The binder covers a largely helical surface of a bacterial SMc04008-like domain-containing protein, where exposed hydrophobic side chains lie among polar and charged ones.

Target sequence: MTDTRTELEAAVFRRLVQHLRDRPEVQNIDLMNLAGFCRNCLSNWYADAAAEKGEPIDKEAARELVYGMPYAEWKARHQTEATPEQQAAFAAKQAAAHKA

The binder is a nanobody of 126 residues, and its starting design is: QVQLVESGGGLVQAGDSLRLSCAASGRTSSISAMAWFRQAPGKEREFVAAINENVDQTYYADSVRGRFTISKDNAKNTVNLRMNSLKSEDTAIYYCAANTGGLFVDLPNENDYNYWGQGTQVTVSS

Here is the predicted structure of the unmutated complex.
């Protein structure tokens, strides 16, 4: 991968993360139900990549990179309890993954 | 890997409370779910409670709902199970389990968990 491609991919990632930060009303369960990933998935993938490069970071540090604040603070400010509808949709996807 | 170590088990009387802890170490950033299962002598292992880390939601078996509370202490990489109003049928070895890398984990299904602790004994006498 060239240095230029790496820089472009990094710029896109930063843009994606900022886009998500600008829409805090979108719950992680909404993202999971829609697209199969969420903010915590991005932070986990970042931490996994860091570990593969021999430079592991802890889970909360990776979350802070994605959320732009400590995760506990983001939850207190923005996370709502899942509605029965959100939970039912998530459970259906869990069941489908189990049968696969 | 991920290593899980349970603690907090013991002998208590019916009606008492007890708190179990599960300390996670290793590549804990990859954990997508953590759960408690239990196995009574001569019975199959059964689901107790879980946290889905990706959406930060909790789930409980019907037999423990309202009595047990699962929670996560992210600073300590520790999952706790607070058990209130214990009954003799709660007597079991309690196991901590973790899923890594999953997006949609079937939380009650023990086969969806890749890492397991050694277990901690809880005995409830009448």
């Amino acid at each position: 991968m060239t240095d230029t491609r790496t820089e472009l991919e990094a710029a896109v990632f930063r843009r994606l993360v900022q886009h998500l930060r600008d829409r805090p009303e979108v719950q992680n369960i909404d993202l999971m139900n829609l697209a199969g990933f969420c903010r915590n998935c991005l932070s986990n993938w970042y931490a996994d990549a860091a570990a593969e490069k021999g430079e592991p970071i802890d889970k909360e540090a990776a979350r802070e990179l994605v959320y732009g604040m400590p995760y506990a603070e983001w939850k207190a400010r923005h996370q709502t309890e899942a509605t029965p509808e959100q939970q039912a949709a998530f459970a259906a996807k869990q069941a489908a993954a189990h049968k696969a | 890997q991920v290593q899980l170590v349970e603690s907090g088990g013991g002998l208590v009387q019916a009606g008492d409370s007890l708190r179990l802890s599960c300390a996670a170490s290793g590549r804990t950033s990859s954990i997508s779910a953590m759960a408690w299962f239990r196995q009574a002598p001569g019975k199959e292992r059964e689901f107790v409670a879980a946290i889905n880390e990706n959406v930060d939601q909790t789930y409980y078996a019907d037999s423990v709902r309202g009595r047990f509370t699962i929670s996560k202490d992210n600073a300590k990489n520790t999952v706790n199970l607070r058990m209130n109003s214990l009954k003799s049928e709660d007597t079991a070895i309690y196991y901590c389990a973790a899923n890594t890398g999953g997006l949609f984990v079937d939380l009650p299904n023990e086969n969806d968990y890749n890492y397991w602790g050694q277990g901690t004994q809880v005995t409830v006498s009448s």

Both chains are numbered sequentially, not by an antibody scheme. All structures and binding changes here are computed predictions, not measurements. Each step mutates the best nanobody so far, called the current lead, and is compared with it.

## Step 1: Q57L

Problem: Q57 in CDR2 only grazes target A82 and Q87. What does Q57L do?

Solution: It is predicted to boost binding greatly and becomes the current lead. L57 rests against target I29, Q87 and F90, probably covering hydrophobic surface that polar glutamine leaves unused.

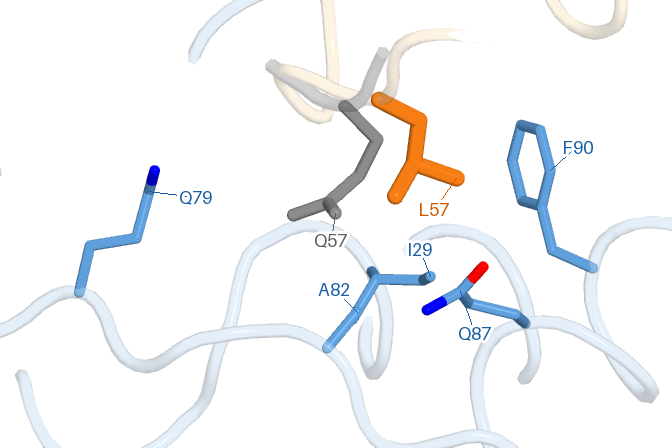
Q57L near target I29, Q87 and F90, with the old side chain gray, the new one orange and target residues blue. In every panel, a dashed line is a polar contact in that particular model; the text goes by what most predictions agree on, which may be fewer bonds.

## Step 2: D106N

Problem: D106 in CDR3 leans on target H98. What happens when D106N removes its charge?

Solution: Predicted binding holds steady, so D106 stays. N106 merely brushes target Q94 and H98, suggesting that the charge contributes little.

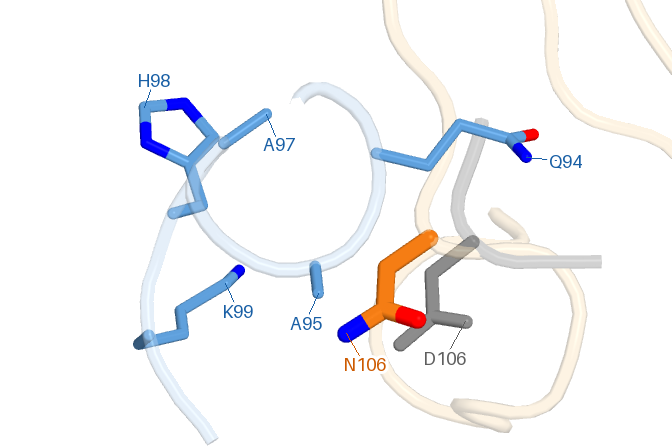
D106N near target Q94 and H98.

## Step 3: F104D

Problem: F104 in CDR3 nestles among target M32, G36, F90, K93 and Q94. How does F104D fare?

Solution: The mutation is predicted to diminish binding and is dropped. D104 forms a salt bridge with target K93 but loses M32, F90 and Q94. An exposed ion pair apparently cannot replace a buried ring.

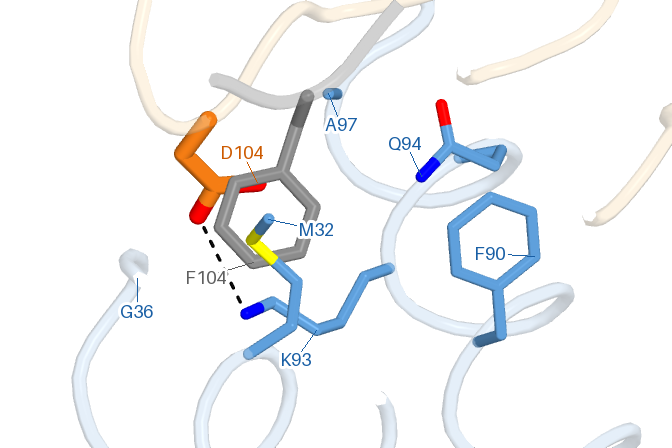
D104 and the original F104 near target M32, F90, K93 and Q94.

## Step 4: D106S

Problem: D106S shortens the side chain lying against target H98. What follows?

Solution: Binding is predicted to be much the same, and the current lead stands. S106 just skims target Q94, so the H98 contact from this position seems dispensable.

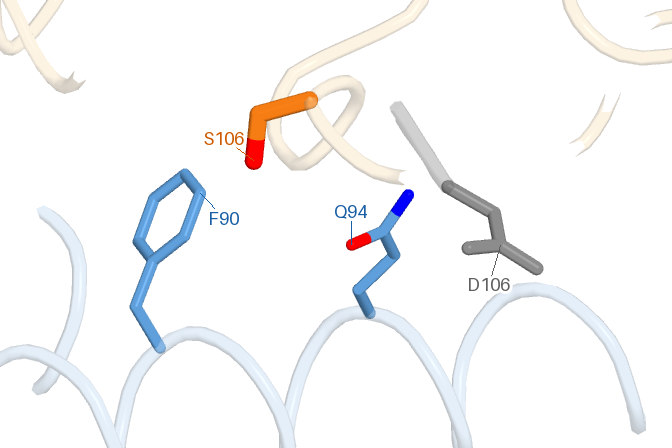
D106S near target F90 and Q94, with the old binder laid onto the new pose.

## Step 5: L103Q

Problem: L103 in CDR3 contacts target C41. What comes of making it polar with L103Q?

Solution: No real change in binding is predicted, and leucine remains. Q103 hydrogen-bonds to the backbone of target G36, perhaps an even trade for the lost hydrophobic contact.

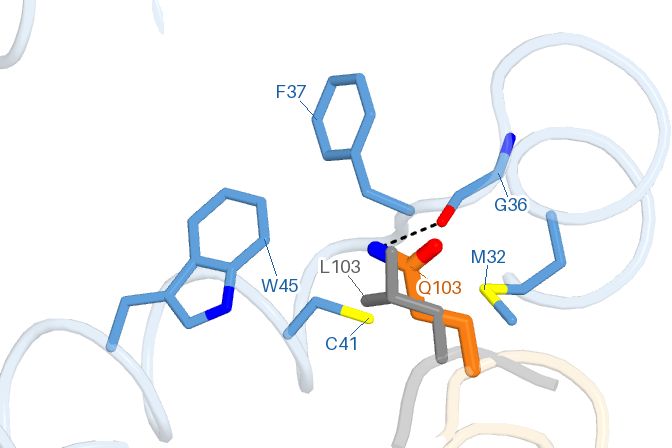
L103Q near target M32, G36 and C41.

## Step 6: S30N

Problem: S30 in CDR1 lightly touches target D48. What does the larger amide of S30N do?

Solution: It leaves predicted binding about level and is not kept. N30 touches target D48 just as lightly, so this position is probably peripheral.

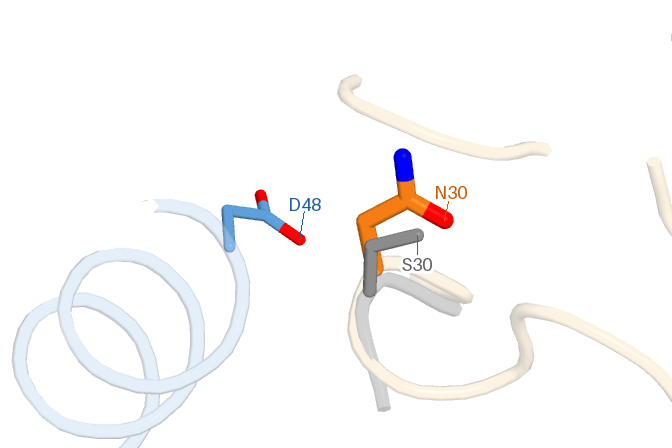
S30N near target D48.

## Step 7: L103V

Problem: L103V puts a shorter hydrophobic residue where leucine meets target C41. How does binding respond?

Solution: Predicted binding hardly moves, so the current lead is retained. V103 sits against target M32 and G36 instead, seemingly swapping one modest contact area for another.

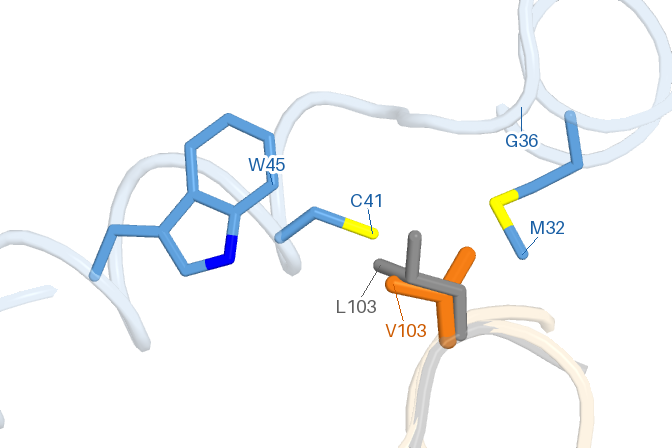
L103V near target M32, G36 and C41.

## Step 8: L103I

Problem: L103I keeps the size of the residue touching target C41 but moves its branch point. Does shape matter?

Solution: The prediction shows essentially unchanged binding, and L103 stays. I103 lies against target M32, and the site appears to accept several shapes.

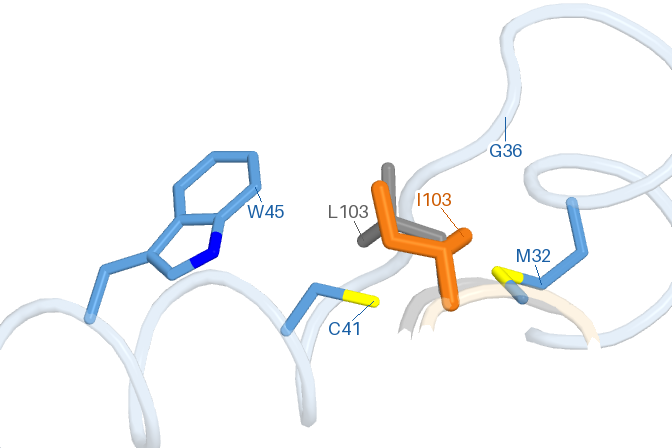
L103I near target M32 and C41.

## Step 9: S29D/L57Y

Problem: Binder S29 in CDR1 touches target K59 and makes a backbone hydrogen bond to it, while L57 contacts target I29, Q87 and F90. What does S29D/L57Y do?

Solution: The pair is predicted to diminish binding sharply and is discarded. The variant cannot be placed reliably on the target, so its contacts are unknown. Tyrosine might be too bulky, or aspartate might repel target D48, but neither mutation is tested alone.

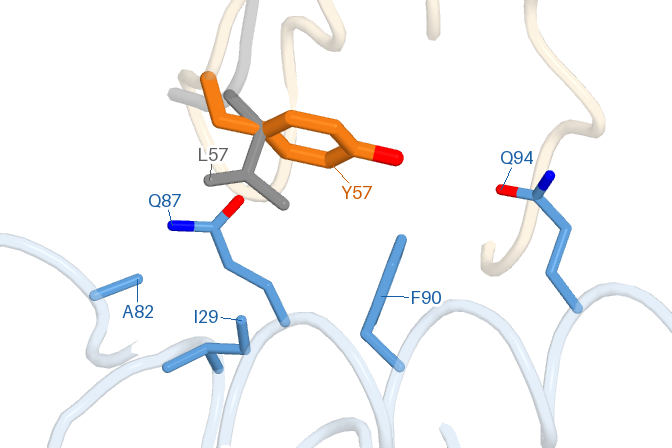
L57Y near target I29, Q87 and F90, with the variant laid onto the earlier design's pose.

## Step 10: F104Y

Problem: F104Y adds a hydroxyl to the ring among target M32, G36, F90, K93 and Q94. What is the effect?

Solution: Predicted binding is comparable, so phenylalanine stays. Y104 keeps those contacts, reaches target A97 and hydrogen-bonds to the backbone of target M32. The shared ring probably does most of the work.

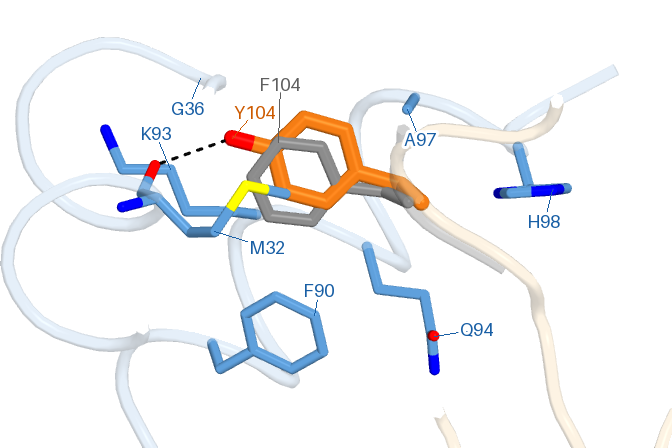
F104Y near target M32, F90, Q94 and A97.

## Step 11: R27G

Problem: R27 in CDR1 forms a salt bridge with target D48 and touches A51. What happens when R27G removes the side chain?

Solution: Binding is predicted to be largely unaffected, and the mutation is set aside. G27 makes no lasting target contact. The salt bridge may be worth little because water competes for exposed charges.

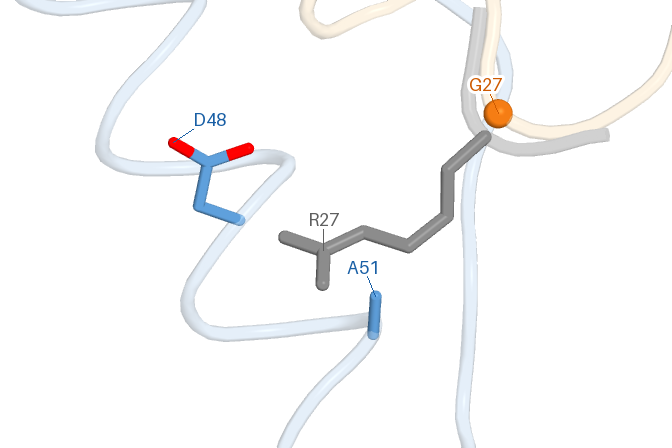
R27G near target D48 and A51.

## Step 12: N54L

Problem: N54 in CDR2 hydrogen-bonds to target N44 and, through its backbone, to target N40. How does N54L fare?

Solution: Predicted to boost binding, it joins the current lead. L54 keeps the backbone bond and fits against target N40 and C41, while binder T28 and S29 gain backbone bonds to target K59 and N44, respectively. A snug nonpolar fit likely outweighs the lost side-chain bond.

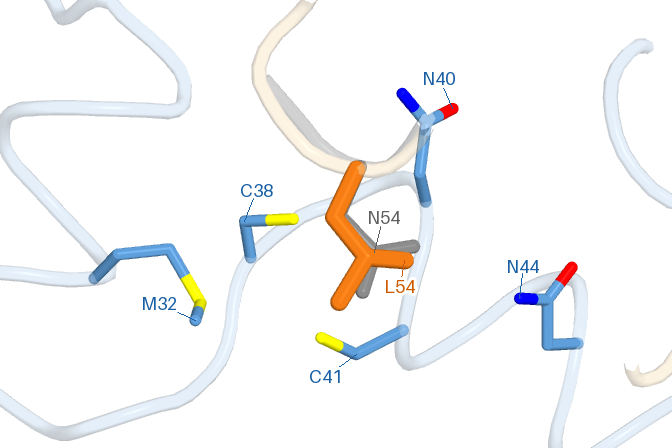
N54L near target N40, C41 and N44.

## Step 13: F104T

Problem: F104T places a small polar residue among target M32, G36, F90, K93 and Q94. What results?

Solution: Threonine is predicted to diminish binding, so F104 remains. T104 reaches only target Q94 and A97, probably leaving the hydrophobic surface of M32 and F90 poorly covered.

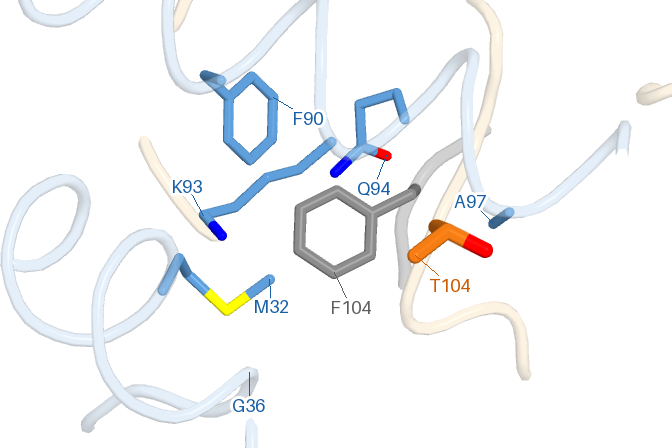
F104T near target M32, F90, Q94 and A97.

## Step 14: F104L/V105H

Problem: Next to F104 and its site around target M32 and F90, V105 makes a backbone hydrogen bond to target Q94. What does F104L/V105H do?

Solution: Together they are predicted to diminish binding greatly, and neither is kept. L104 retains target M32, F90 and Q94 but loses G36 and K93, while H105 keeps the backbone bond and leans on Q94. Losing the ring is a plausible cause, though histidine could also contribute.

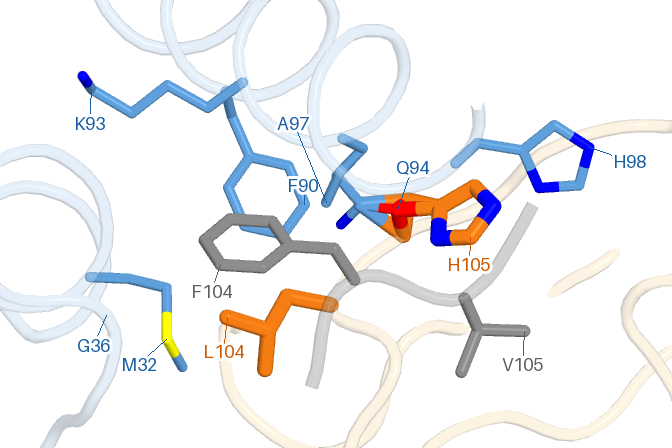
F104L/V105H near target M32, F90, K93 and Q94.

## Step 15: T28I

Problem: T28 in CDR1 hydrogen-bonds to target K59 through its backbone. What follows from T28I?

Solution: Isoleucine is predicted to boost binding and enters the current lead. Binder I28 makes the same backbone bond and nothing new, so the contacts do not explain the gain.

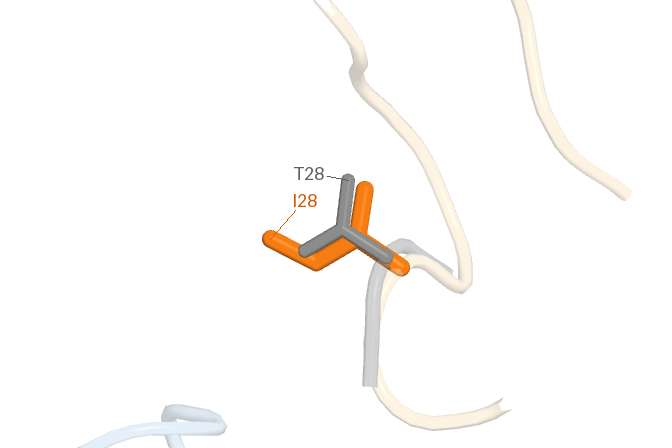
T28I, with no target residue close enough to be drawn.

## Step 16: L57P

Problem: L57 lies against target I29, Q87 and F90. How does L57P affect binding?

Solution: Proline is predicted to diminish binding severely and is rejected. P57 has no stable target contact, and neighboring D56 loses hydrogen bonds to target Y71 and Q79. Proline probably falls short of the hydrophobic patch and may also distort CDR2.

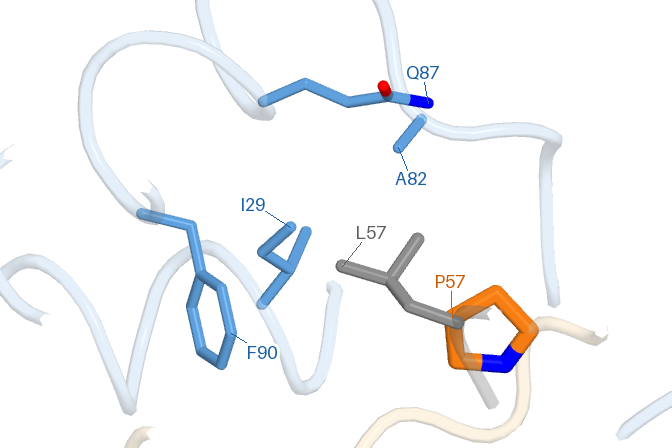
L57P near target I29, Q87 and F90.

## Step 17: L103I

Problem: In the current lead, L103 only skims target M32, G36, C41, W45 and F90. What does L103I do in this setting?

Solution: Predicted binding is again similar, and leucine stays. I103 settles against target M32, a contact that seems to add little.

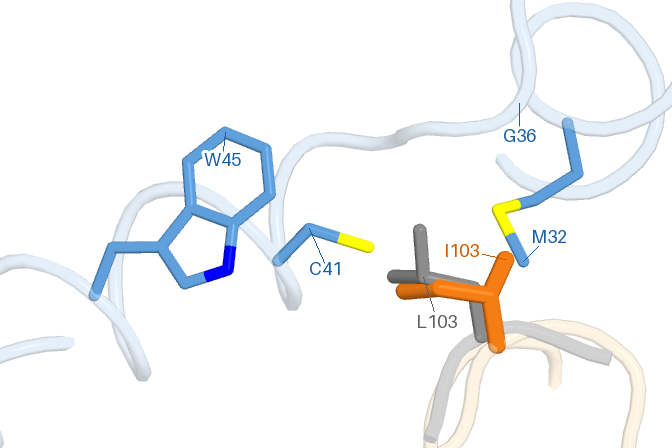
L103I near target M32, G36, C41 and W45.

## Step 18: L54F

Problem: L54 contacts target N40 and C41, with a backbone bond to N40. What comes of enlarging it with L54F?

Solution: The ring is predicted to diminish binding steeply, so L54 is retained. F54 keeps those contacts and adds target M32 and C38, but binder I31 and D56 lose hydrogen bonds to target K59 and Y71, respectively. The extra bulk may push the loops out of position.

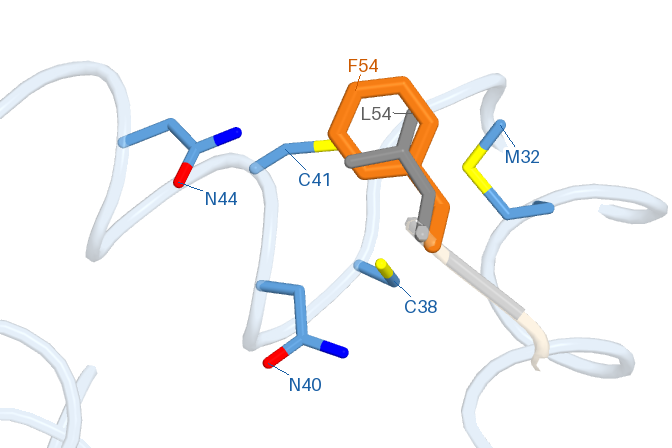
L54F near target M32, C38, N40 and C41.

## Step 19: D106G/D112E

Problem: D106 and D112 in CDR3 both touch target H98, and D112 hydrogen-bonds to it. What does D106G/D112E do?

Solution: This combination is predicted to boost binding and becomes the current lead. G106 only brushes target Q94, while E112 preserves the H98 interactions. Binder Y59 gains a hydrogen bond to target Q94, and L107 moves against that residue. Glycine's flexibility or glutamate's reach may let the loop settle, but their effects cannot be separated.

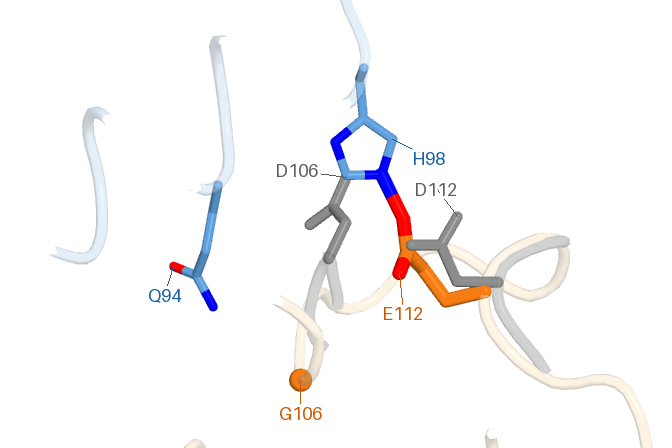
D106G/D112E near target Q94 and H98, with the old binder laid onto the new pose.

## What the target wants

The best design carries T28I/N54L/Q57L/D106G/D112E and is predicted to bind far better than the starting nanobody.

Final sequence: QVQLVESGGGLVQAGDSLRLSCAASGRISSISAMAWFRQAPGKEREFVAAINELVDLTYYADSVRGRFTISKDNAKNTVNLRMNSLKSEDTAIYYCAANTGGLFVGLPNENEYNYWGQGTQVTVSS

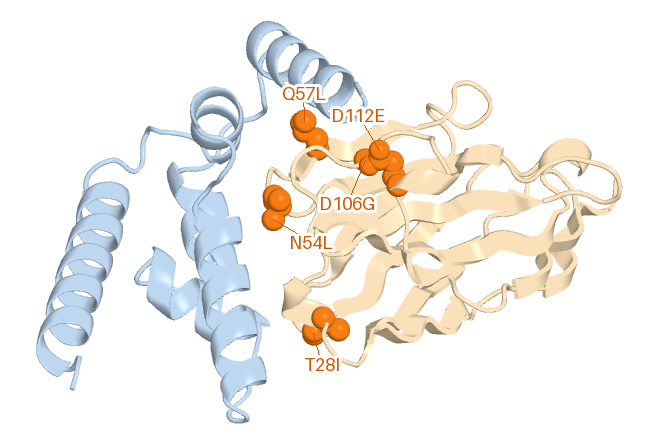
The final complex, with the target pale blue, the binder pale orange and side chains that differ from the start as orange spheres.

The predictions favor covering the target's hydrophobic surface with side chains of the right size. Binder position 57 suits leucine against target I29 and F90, position 54 suits leucine against target N40 and C41, and position 104 suits phenylalanine or tyrosine among target M32, G36, F90, K93 and Q94. Backbone hydrogen bonds to target N40, K59 and Q94 surround this core.

Isoleucine at binder position 28 and the pairing of G106 with E112 are also favored, for less certain reasons. Binder positions 27, 30, 103 and 106 tolerate the single mutations tried.

The predictions argue against small polar or charged residues at binder position 104, proline at 57, phenylalanine at 54, and the combinations S29D/L57Y and F104L/V105H.